The target is RlpA, a probable endolytic peptidoglycan transglycosylase from Myroides: MKSNYSIKYYFIVIILTLFLGSCSSVKNGQYTSKGNYKSNVRASYYHKKFNGKRTASGEKFHNSGMTAAHKSLPFNTKVKVTNVSNKKSVKVRINDRGPFVKGREIDLSKKAFMKLADHKGEGLLQVDIKIIK

The starting design is a 78-residue minibinder: DEEEEIEEEFPGMDESFLEMARIAREQARRKKEAGGSEGEIAKVFEETFQGFIARQDDEKLEKYKENLIKLMLKFLAA

Backbone model:
């Protein structure tokens, strides 16, 4: 009736659910210190197909939101992202994980990206990232 | 050395999976060294997996599921 894969899968789901339900972060502020975080790193933006999908934080993604994905910054960290070539900047809140591509540091909502870009056809920007809060 | 280990542990996995796995392990390791509980460490994996899974087509999810489980279990067993 039940296979070993079914039992193993149930145990993994149960473990993840229990850890998620009982997790209380006491020392989760390691990356919240204000100041310069990284310089001259690559930023891109979300593909439009993500609109309405849930981010890693559980929130729904909206292309018009001022949010971003980052590999490790705590959720709800606010950062100022500055385009190094034109000095335009935006403030975004981290609510997702990624990108999962070497050499790409942050994925912005399309709205945030377009506020930084000089040209509508740009797919990548070089940016500085500063933690605000 | 750590990059070679992940490629050997998950043969046939694409580079997107391998990069996610490297990130998850490094963040879990940092959480553990900072005194994080097992629940806090598991949350690191869950957050990373959720972001990765959301970016994948449904057809790819089945091939990743067993290796996602393997990734977390090997870390917790170490």
């Amino acid at each position: 009736m039940k296979s070993n894969y079914s039992i193993k899968y149930y145990f993994i789901v149960i473990i993840l659910t229990l850890f998620l339900g009982s997790c209380s972060s006491v020392k989760n502020g390691q990356y919240t210190s204000k100041g310069n975080y990284k310089s001259n790193v690559r930023a891109s933006y979300y593909h439009k197909k993500f609109n309405g999908k849930r981010t890693a934080s559980g929130e729904k993604f909206h292309n018009s939101g001022m949010t971003a994905a980052h590999k490790s910054l705590p959720f709800n960290t606010k950062v100022k992202v500055t385009n190094v070539s034109n000095k335009k900047s935006v403030k975004v809140r981290i609510n997702d994980r990624g990108p999962f591509v070497k050499g790409r540091e942050i994925d912005l909502s399309k709205k945030a990206f377009m506020k930084l870009a000089d040209h509508k056809g740009e797919g990548l920007l070089q940016v500085d990232i500063k933690i605000i809060k | 050395d750590e990059e070679e280990e992940i490629e050997e542990e998950f043969p046939g996995m694409d580079e997107s999976f391998l990069e996610m796995a490297r990130i998850a392990r490094e963040q879990a390791r940092r959480k553990k060294e900072a005194g994080g509980s097992e629940g806090e460490i598991a949350k690191v994996f869950e957050e990373t997996f959720q972001g990765f899974i959301a970016r994948q087509d449904d057809e790819k999810l089945e091939k990743y599921k067993e290796n996602l489980i393997k990734l977390m279990l090997k870390f917790l067993a170490a």

The site centers on a target loop running from Arg97 to Lys102. Its Phe100 is surrounded by Glu19, Met20 and Ile23 from the binder's second helix and Thr48, Phe52 and Arg55 from the third. Around this patch, binder Glu3, Glu47, Arg55 and Asp57 form salt bridges with target Lys102, Arg97, Asp107 and Lys49, respectively. All structures and outcomes here are predictions, and none comes from an experiment.

Each variant edits the binder and is compared with the parent sequence, the best design up to that point.

The first variant combines Ile23→Leu, Ala42→Lys, Arg55→Glu and Ile69→Thr, and is predicted to diminish binding sharply. No reliable pose emerges. In the parent sequence, Arg55 lies against target Phe50 and Phe100, hydrogen bonds to the Arg97 backbone and pairs with Asp107. Glutamate would face that aspartate with a like charge, a plausible cause, though the other edits may contribute.

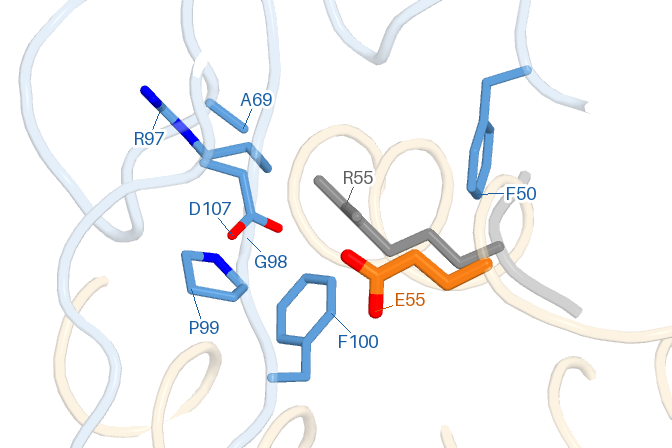
Arg55→Glu laid onto the earlier pose near target Phe50, Phe100 and Asp107, with the old side chain gray, the new one orange and target residues blue. Only one of the repeated predictions is pictured each time, with dashes for its possible hydrogen bonds; the discussion ignores those that don't recur across predictions.

Ile23→Met, Gly39→Ile, Glu40→Asn and Arg55→Met together are also predicted to diminish binding greatly, leaving the placement uncertain. Methionine at 55 avoids charge repulsion but cannot replace arginine's salt bridge or side-chain hydrogen bonding. Ile23, which rests on target Lys71 and Phe100, changes again too, so the two positions cannot be judged separately.

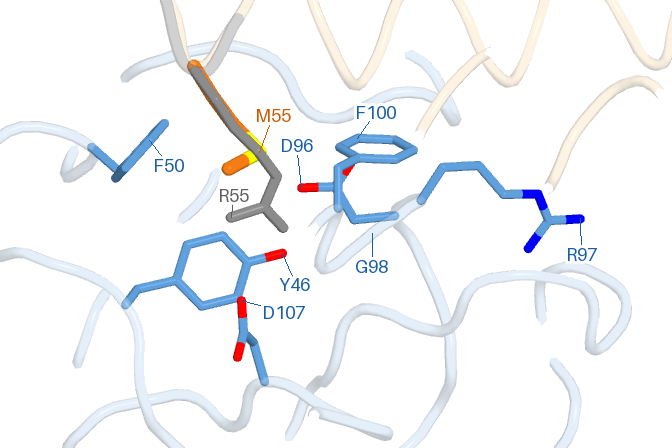
Arg55→Met laid onto the earlier pose, among target Phe50, Arg97, Phe100 and Asp107.

Glu47→Asp, on its own, is predicted to diminish binding. Glu47 lies against target Phe75 while reaching Arg97 for a salt bridge, and the variant has no dependable pose. Aspartate keeps the charge but is one methylene shorter, which suggests that reach matters here.

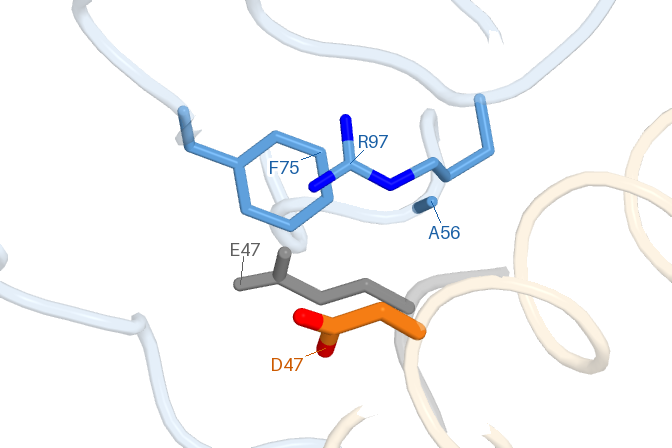
Glu47→Asp beside target Ala56, Phe75 and Arg97.

With Glu3→Leu, Met20→Glu, Gln27→Glu and Ala42→Lys, the prediction is greatly diminished binding, and the binder cannot be placed with confidence. The edits remove the charge that pairs with target Lys102 and introduce acids where Met20 meets Phe100 and Gln27 meets Ser72. Burying a carboxylate against an aromatic ring is usually costly, making position 20 a reasonable suspect.

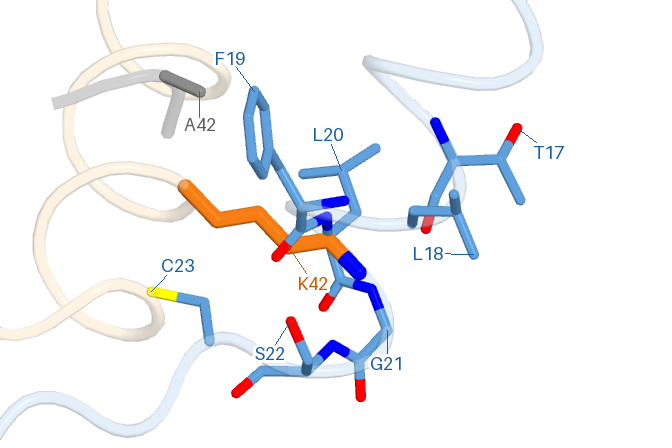
Ala42→Lys laid onto the earlier pose, near the target stretch from Thr17 to Cys23.

The set Glu38→Asp, Glu46→Ala, Gln50→Arg and Leu76→Phe is predicted to boost binding greatly. Where Gln50 simply rested on target Ala56, the longer arginine also reaches Leu18 and Gly58 and hydrogen bonds to the Ala56 backbone. The other positions had no steady contact. Now Ala46 meets target Ile14, while Asp38 hydrogen bonds to target Tyr10 and Phe76 leans on it.

Elsewhere, the backbone of binder Ala54 gains a hydrogen bond to target Lys53, and Glu47 loses its bridge to Arg97. The broader footprint may explain the gain, but no single edit can claim it. All four are carried into the new parent sequence.

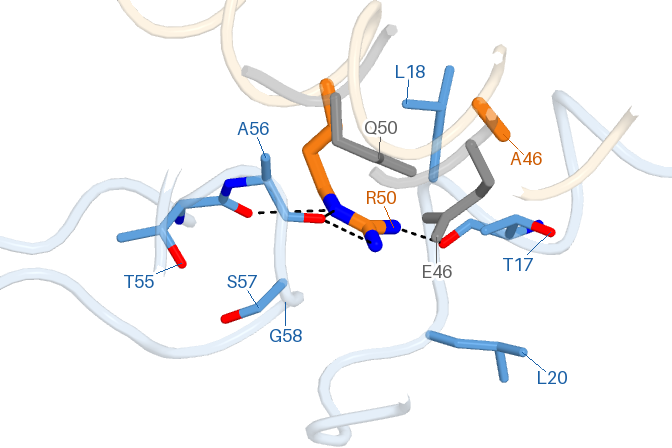
Gln50→Arg and Glu46→Ala, with target Leu18, Ala56 and Gly58.

Gln27→Leu alone is predicted to boost binding further. Glutamine touched target Ser72, whereas leucine lies against both Ser72 and Arg97. Arginine has a hydrocarbon stem beneath its charged tip, so a nonpolar neighbor may suit it well. The pose shifts and Ala54 gives up its new hydrogen bond. Leu27 joins the parent sequence.

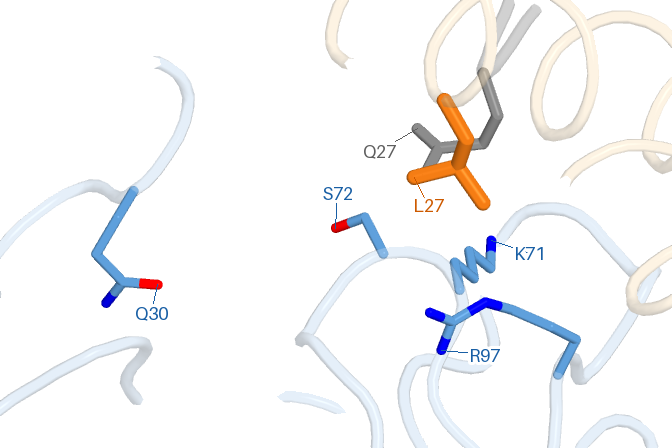
Gln27→Leu next to target Lys71, Ser72 and Arg97.

A variant with Glu33→Ala, Glu66→Arg, Leu68→Phe and Lys74→Arg is predicted to leave binding essentially unchanged. None of these positions held the target steadily before. In a shifted pose only Phe68 does, against target Ile15. An added hydrophobic contact need not bring a net gain, and the parent sequence stays as it is.

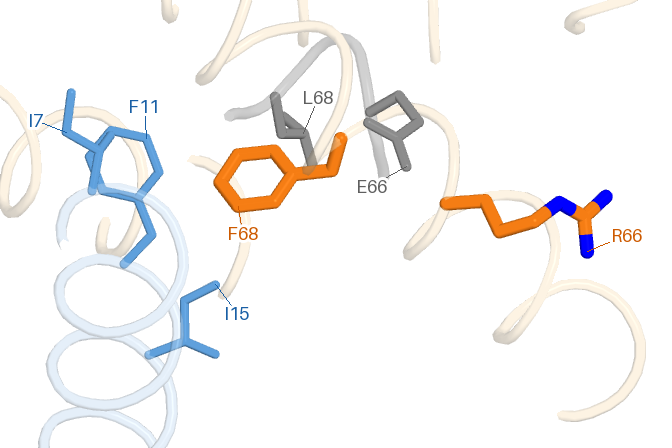
Leu68→Phe and Glu66→Arg, with target Ile7, Phe11 and Ile15.

Arg50→Leu, Arg55→Trp, Lys65→Gly and Leu68→Ile are jointly predicted to diminish binding severely. No trustworthy pose is found. Leucine cannot make Arg50's hydrogen bond to the target Ala56 backbone. Tryptophan could suit the aromatic neighbors of position 55, but lacks the charge with which Arg55 now engages both target Asp96 and Asp107. Glycine may also destabilize the binder's fourth helix.

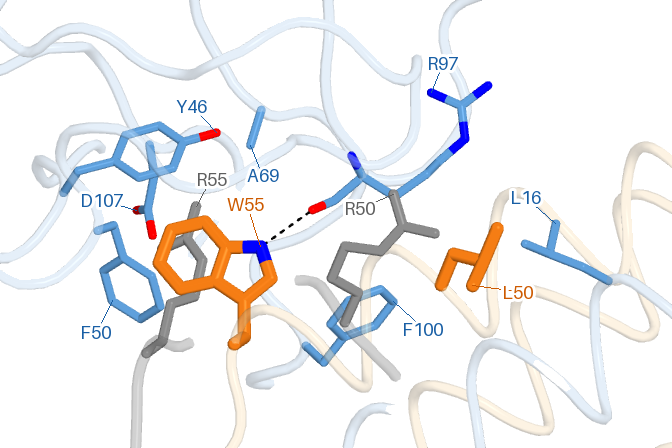
Arg55→Trp and Arg50→Leu, with target Phe50, Arg97, Phe100 and Asp107.

Greatly diminished binding is predicted for Arg22→Tyr, Ala42→Met, Ala46→Tyr and Glu47→Met. Locally, the changes look attractive. Tyr22 removes a positive charge near target Lys102, Tyr46 settles on Leu18 where alanine only grazed it, and Met47 adds target Ala56 and Ser57 to the Phe75 contact. However, Arg55 loses its bridge to Asp96. The bulkier residues may disturb that pairing, though the contacts do not fully explain so large a drop.

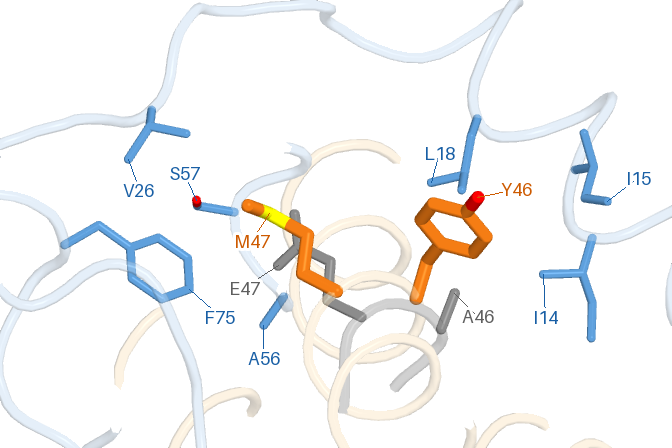
Glu47→Met and Ala46→Tyr, with target Leu18, Ala56, Ser57 and Phe75.

Ser16→Ala, Arg30→Lys, Glu47→Gln and Glu66→Arg make little difference to predicted binding. Gln47 stays on target Phe75, and Lys30 loses arginine's faint touch on Ser72. The pose moves, breaking the bridges from binder Arg55 to target Asp107 and from binder Asp57 to target Lys49. Individual salt bridges can apparently be lost without a clear penalty.

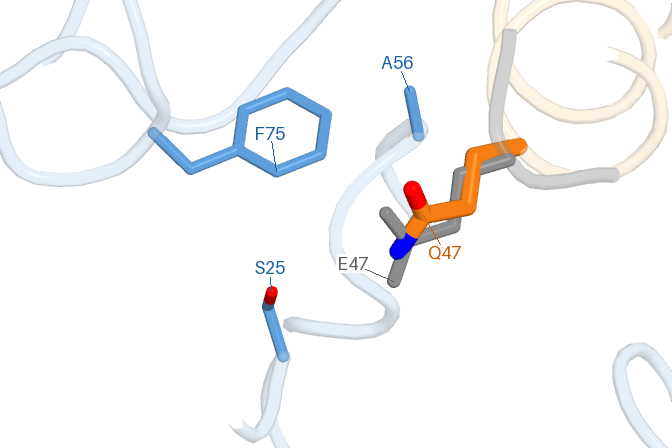
Glu47→Gln near target Ser25, Ala56 and Phe75.

Taken alone, Ser16→Ala leaves predicted binding about level. Serine and alanine both just brush target Phe100, so the hydroxyl seems to contribute little at this edge of the site. The edit is not kept.

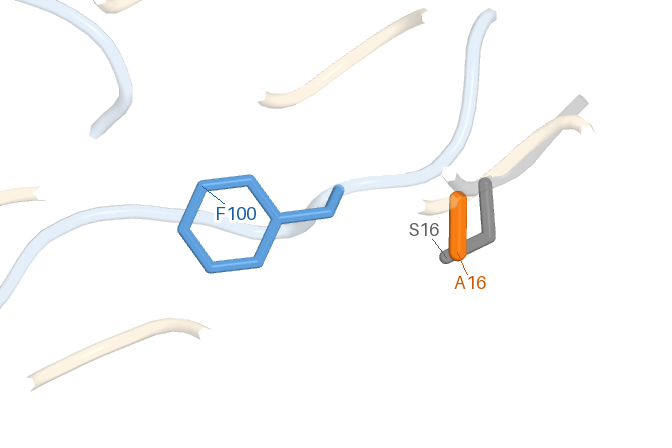
Ser16→Ala beside target Phe100.

Glu40→Tyr, Ala46→Glu, Glu47→Asp and Lys65→Leu are predicted to diminish binding substantially. Tyr40 trades a hydrogen bond to the target Ser24 backbone for packing against Val26, Tyr31 and Pro74. Glu46 makes no steady contact, while Asp47 still meets Phe75. As the binder shifts, its Val44 reaches target Ser72, but Leu27 leaves Ser72 and Arg97, and Arg50 loses its hydrogen bond. The new packing seems a poor exchange for the old.

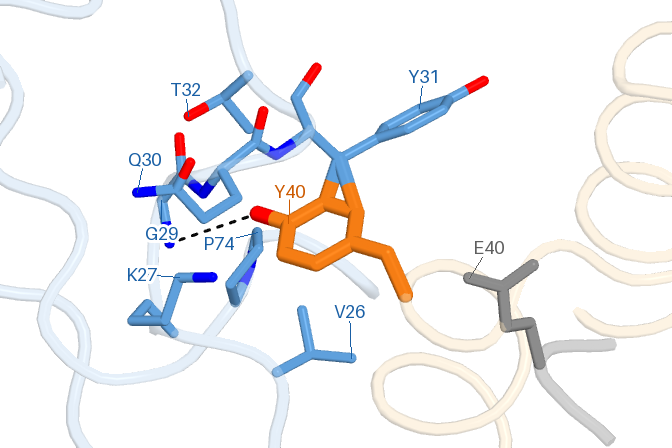
Glu40→Tyr near target Val26, Tyr31 and Pro74, with the old binder laid onto the new pose.

The combination of Gly39→Thr, Ala46→Met, Arg50→Thr and Ala54→Tyr is predicted to diminish binding heavily. Met46 reaches target Ile15 and Leu18, and Thr50 touches Ala56 without arginine's hydrogen bond. Tyr54 lies on target Arg54 and Thr55, whereas alanine sat against Phe50.

In the altered pose, Glu47 regains target Arg97 and Arg55 meets target Tyr46, but the Glu19 bridge to Lys71, the Leu27 contact with Arg97 and the Arg55 contact with Phe100 all disappear. Larger residues at 46 and 54 may be pushing the binder out of place.

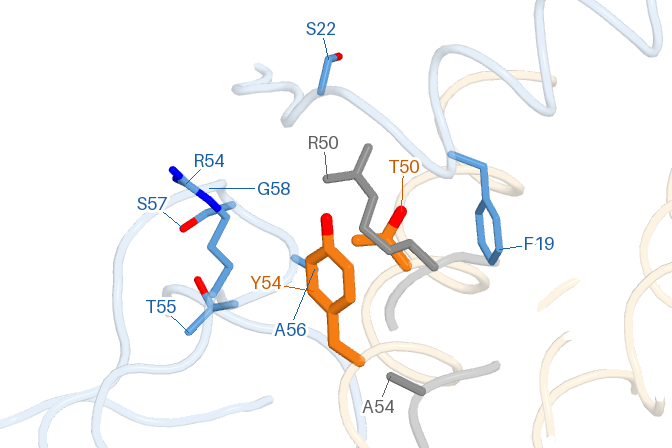
Arg50→Thr and Ala54→Tyr, with target Arg54, Thr55 and Ala56.

Glu47→Gln by itself is predicted to have no appreciable effect on binding, and is not adopted. Glutamine keeps glutamate's length and its contact with target Phe75. The charge seems dispensable in this parent sequence, which already lacks the bridge to Arg97. The pose shifts and Arg50 loses its hydrogen bond to target Ala56, so that bond alone is unlikely to be decisive.

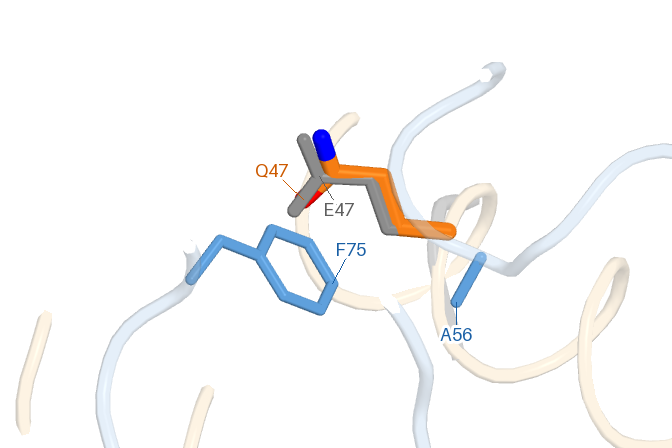
Glu47→Gln beside target Ala56 and Phe75.

The single edit Glu9→Met is predicted to diminish binding dramatically. Glu9, in the first helix, had no steady partner, but methionine finds target Leu18. The binder shifts, Arg55 leaves target Phe100 and meets Tyr46, and Asp57 parts from Lys49. One reading is that a new hydrophobic patch favors a pose that fits the central site less well.

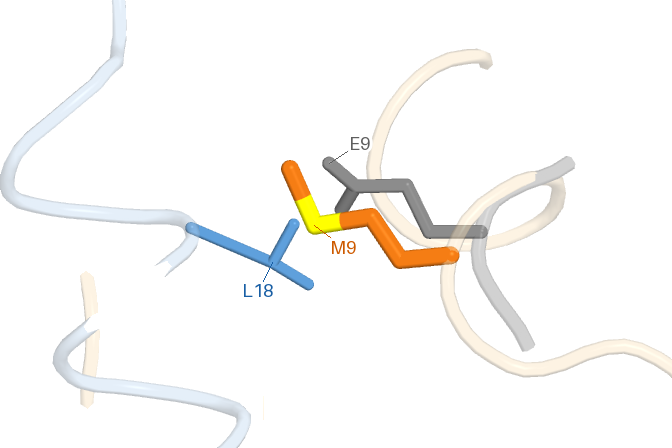
Glu9→Met near target Leu18, with the old binder laid onto the new pose.

For Leu27→Phe, Arg30→Met, Glu47→Tyr and Gly51→Asp, binding is predicted to diminish steeply, with no convincing pose. Aromatic rings replace the side chains that fit against target Ser72, Arg97 and Phe75. Gly51 sits just within reach of target Ala56, Asp96 and Phe100, so aspartate there could add both crowding and charge repulsion. The individual effects cannot be separated.

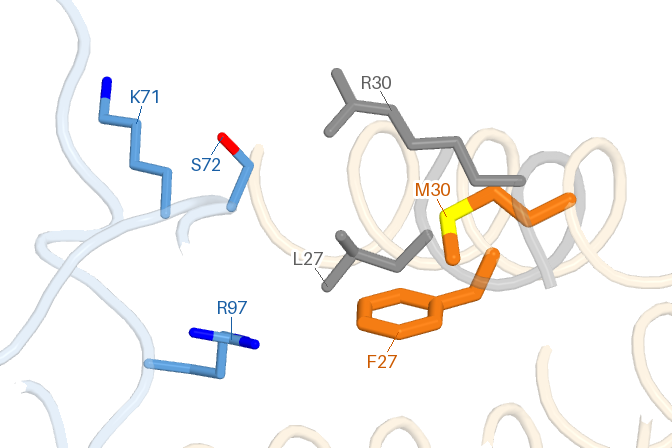
Leu27→Phe and Arg30→Met laid onto the earlier pose, with target Lys71, Ser72 and Arg97.

Leu73→Thr is predicted to neither boost nor diminish binding noticeably. Neither side chain holds the target, although the pose shifts and neighboring Met72 meets target Tyr10. This fourth-helix position appears to tolerate a smaller, more polar residue, but the parent sequence keeps leucine.

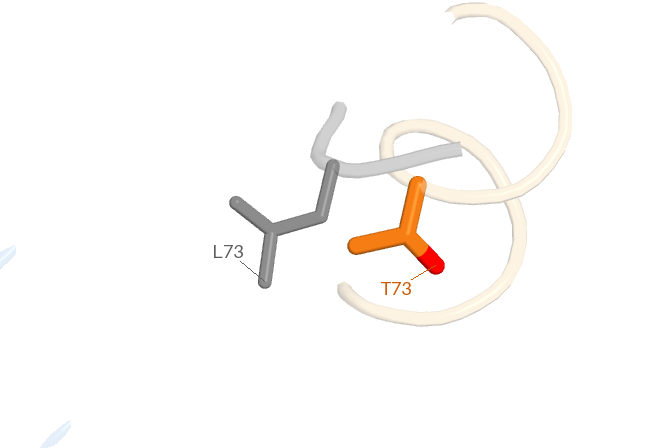
Leu73→Thr, with no target residue close enough to be drawn.

Ile23→Arg, Glu33→Asp, Lys43→Arg and Glu66→Lys are predicted to diminish binding by a wide margin, and the pose becomes unreliable. Of these positions only 23 was in steady contact, against target Lys71 and Phe100. Arginine would put a long, positively charged side chain beside that lysine and disrupt nonpolar packing, making it the likeliest cause.

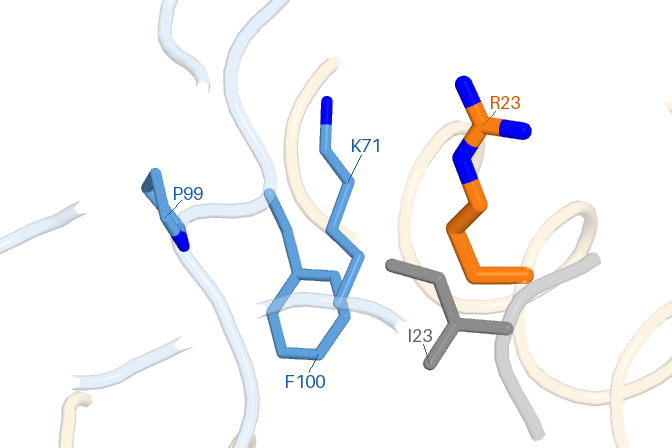
Ile23→Arg with target Lys71, Pro99 and Phe100.

Glu15→Pro is predicted to diminish binding. Neither residue makes steady contact, so the effect is probably indirect: proline restricts the backbone near the start of the second helix. In the shifted pose, binder Arg22 sits near target Lys71 instead of Lys102, exchanging one like charge for another, while binder Lys43 and Ala46 meet target Phe19.

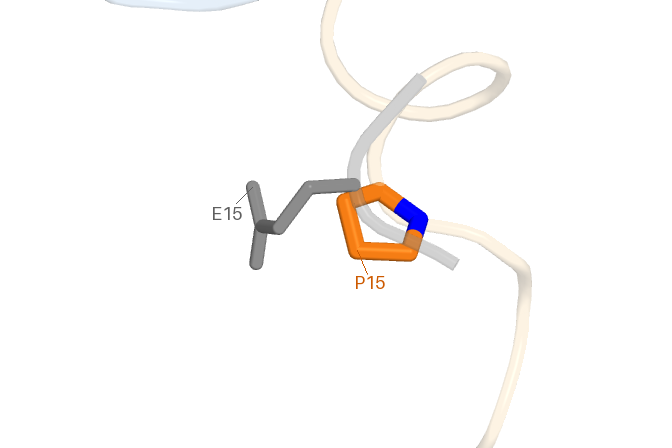
Glu15→Pro, with no target residue near enough to be drawn.

The best design overall carries Gln27→Leu, Glu38→Asp, Glu46→Ala, Gln50→Arg and Leu76→Phe. It has a confidently modelled interface and is predicted to bind far better than the starting design.

Its sequence is: DEEEEIEEEFPGMDESFLEMARIARELARRKKEAGGSDGEIAKVFAETFRGFIARQDDEKLEKYKENLIKLMLKFFAA

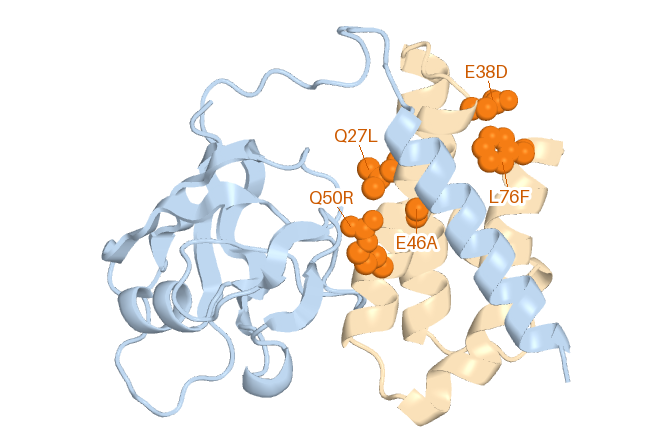
The whole final complex, with the target pale blue, the binder pale orange and side chains that differ from the start as orange spheres.

The predictions favor a binder that encloses target Phe100, using nonpolar Met20, Ile23 and Phe52 alongside Glu19, Thr48 and Arg55. Arginine suits position 55 because it can lie against target Phe50 and Phe100 while engaging Asp96, Asp107 and the Arg97 backbone. Every variant replacing Ile23 or Arg55 fares much worse, although each carries other edits too. Acidic residues at 3, 19 and 57 complement target Lys102, Lys71 and Lys49.

Beside this core, the best-isolated gain is leucine at 27, against target Ser72 and Arg97. Position 47 favors a side chain of glutamate's or glutamine's length against target Phe75. Arginine at 50, reaching the target Ala56 backbone, and alanine at 46 are supported as part of a group. The modelled interface also keeps small residues at 51 and 54, and Glu40 at the target Ser24 backbone.

The predictions argue against charge at 20 or 23, aspartate at 47, proline at 15 and methionine at 9. Extra bulk at 40, 46 or 54 also deserves caution, since here it adds contacts in variants that lose established ones and are predicted to bind far less well.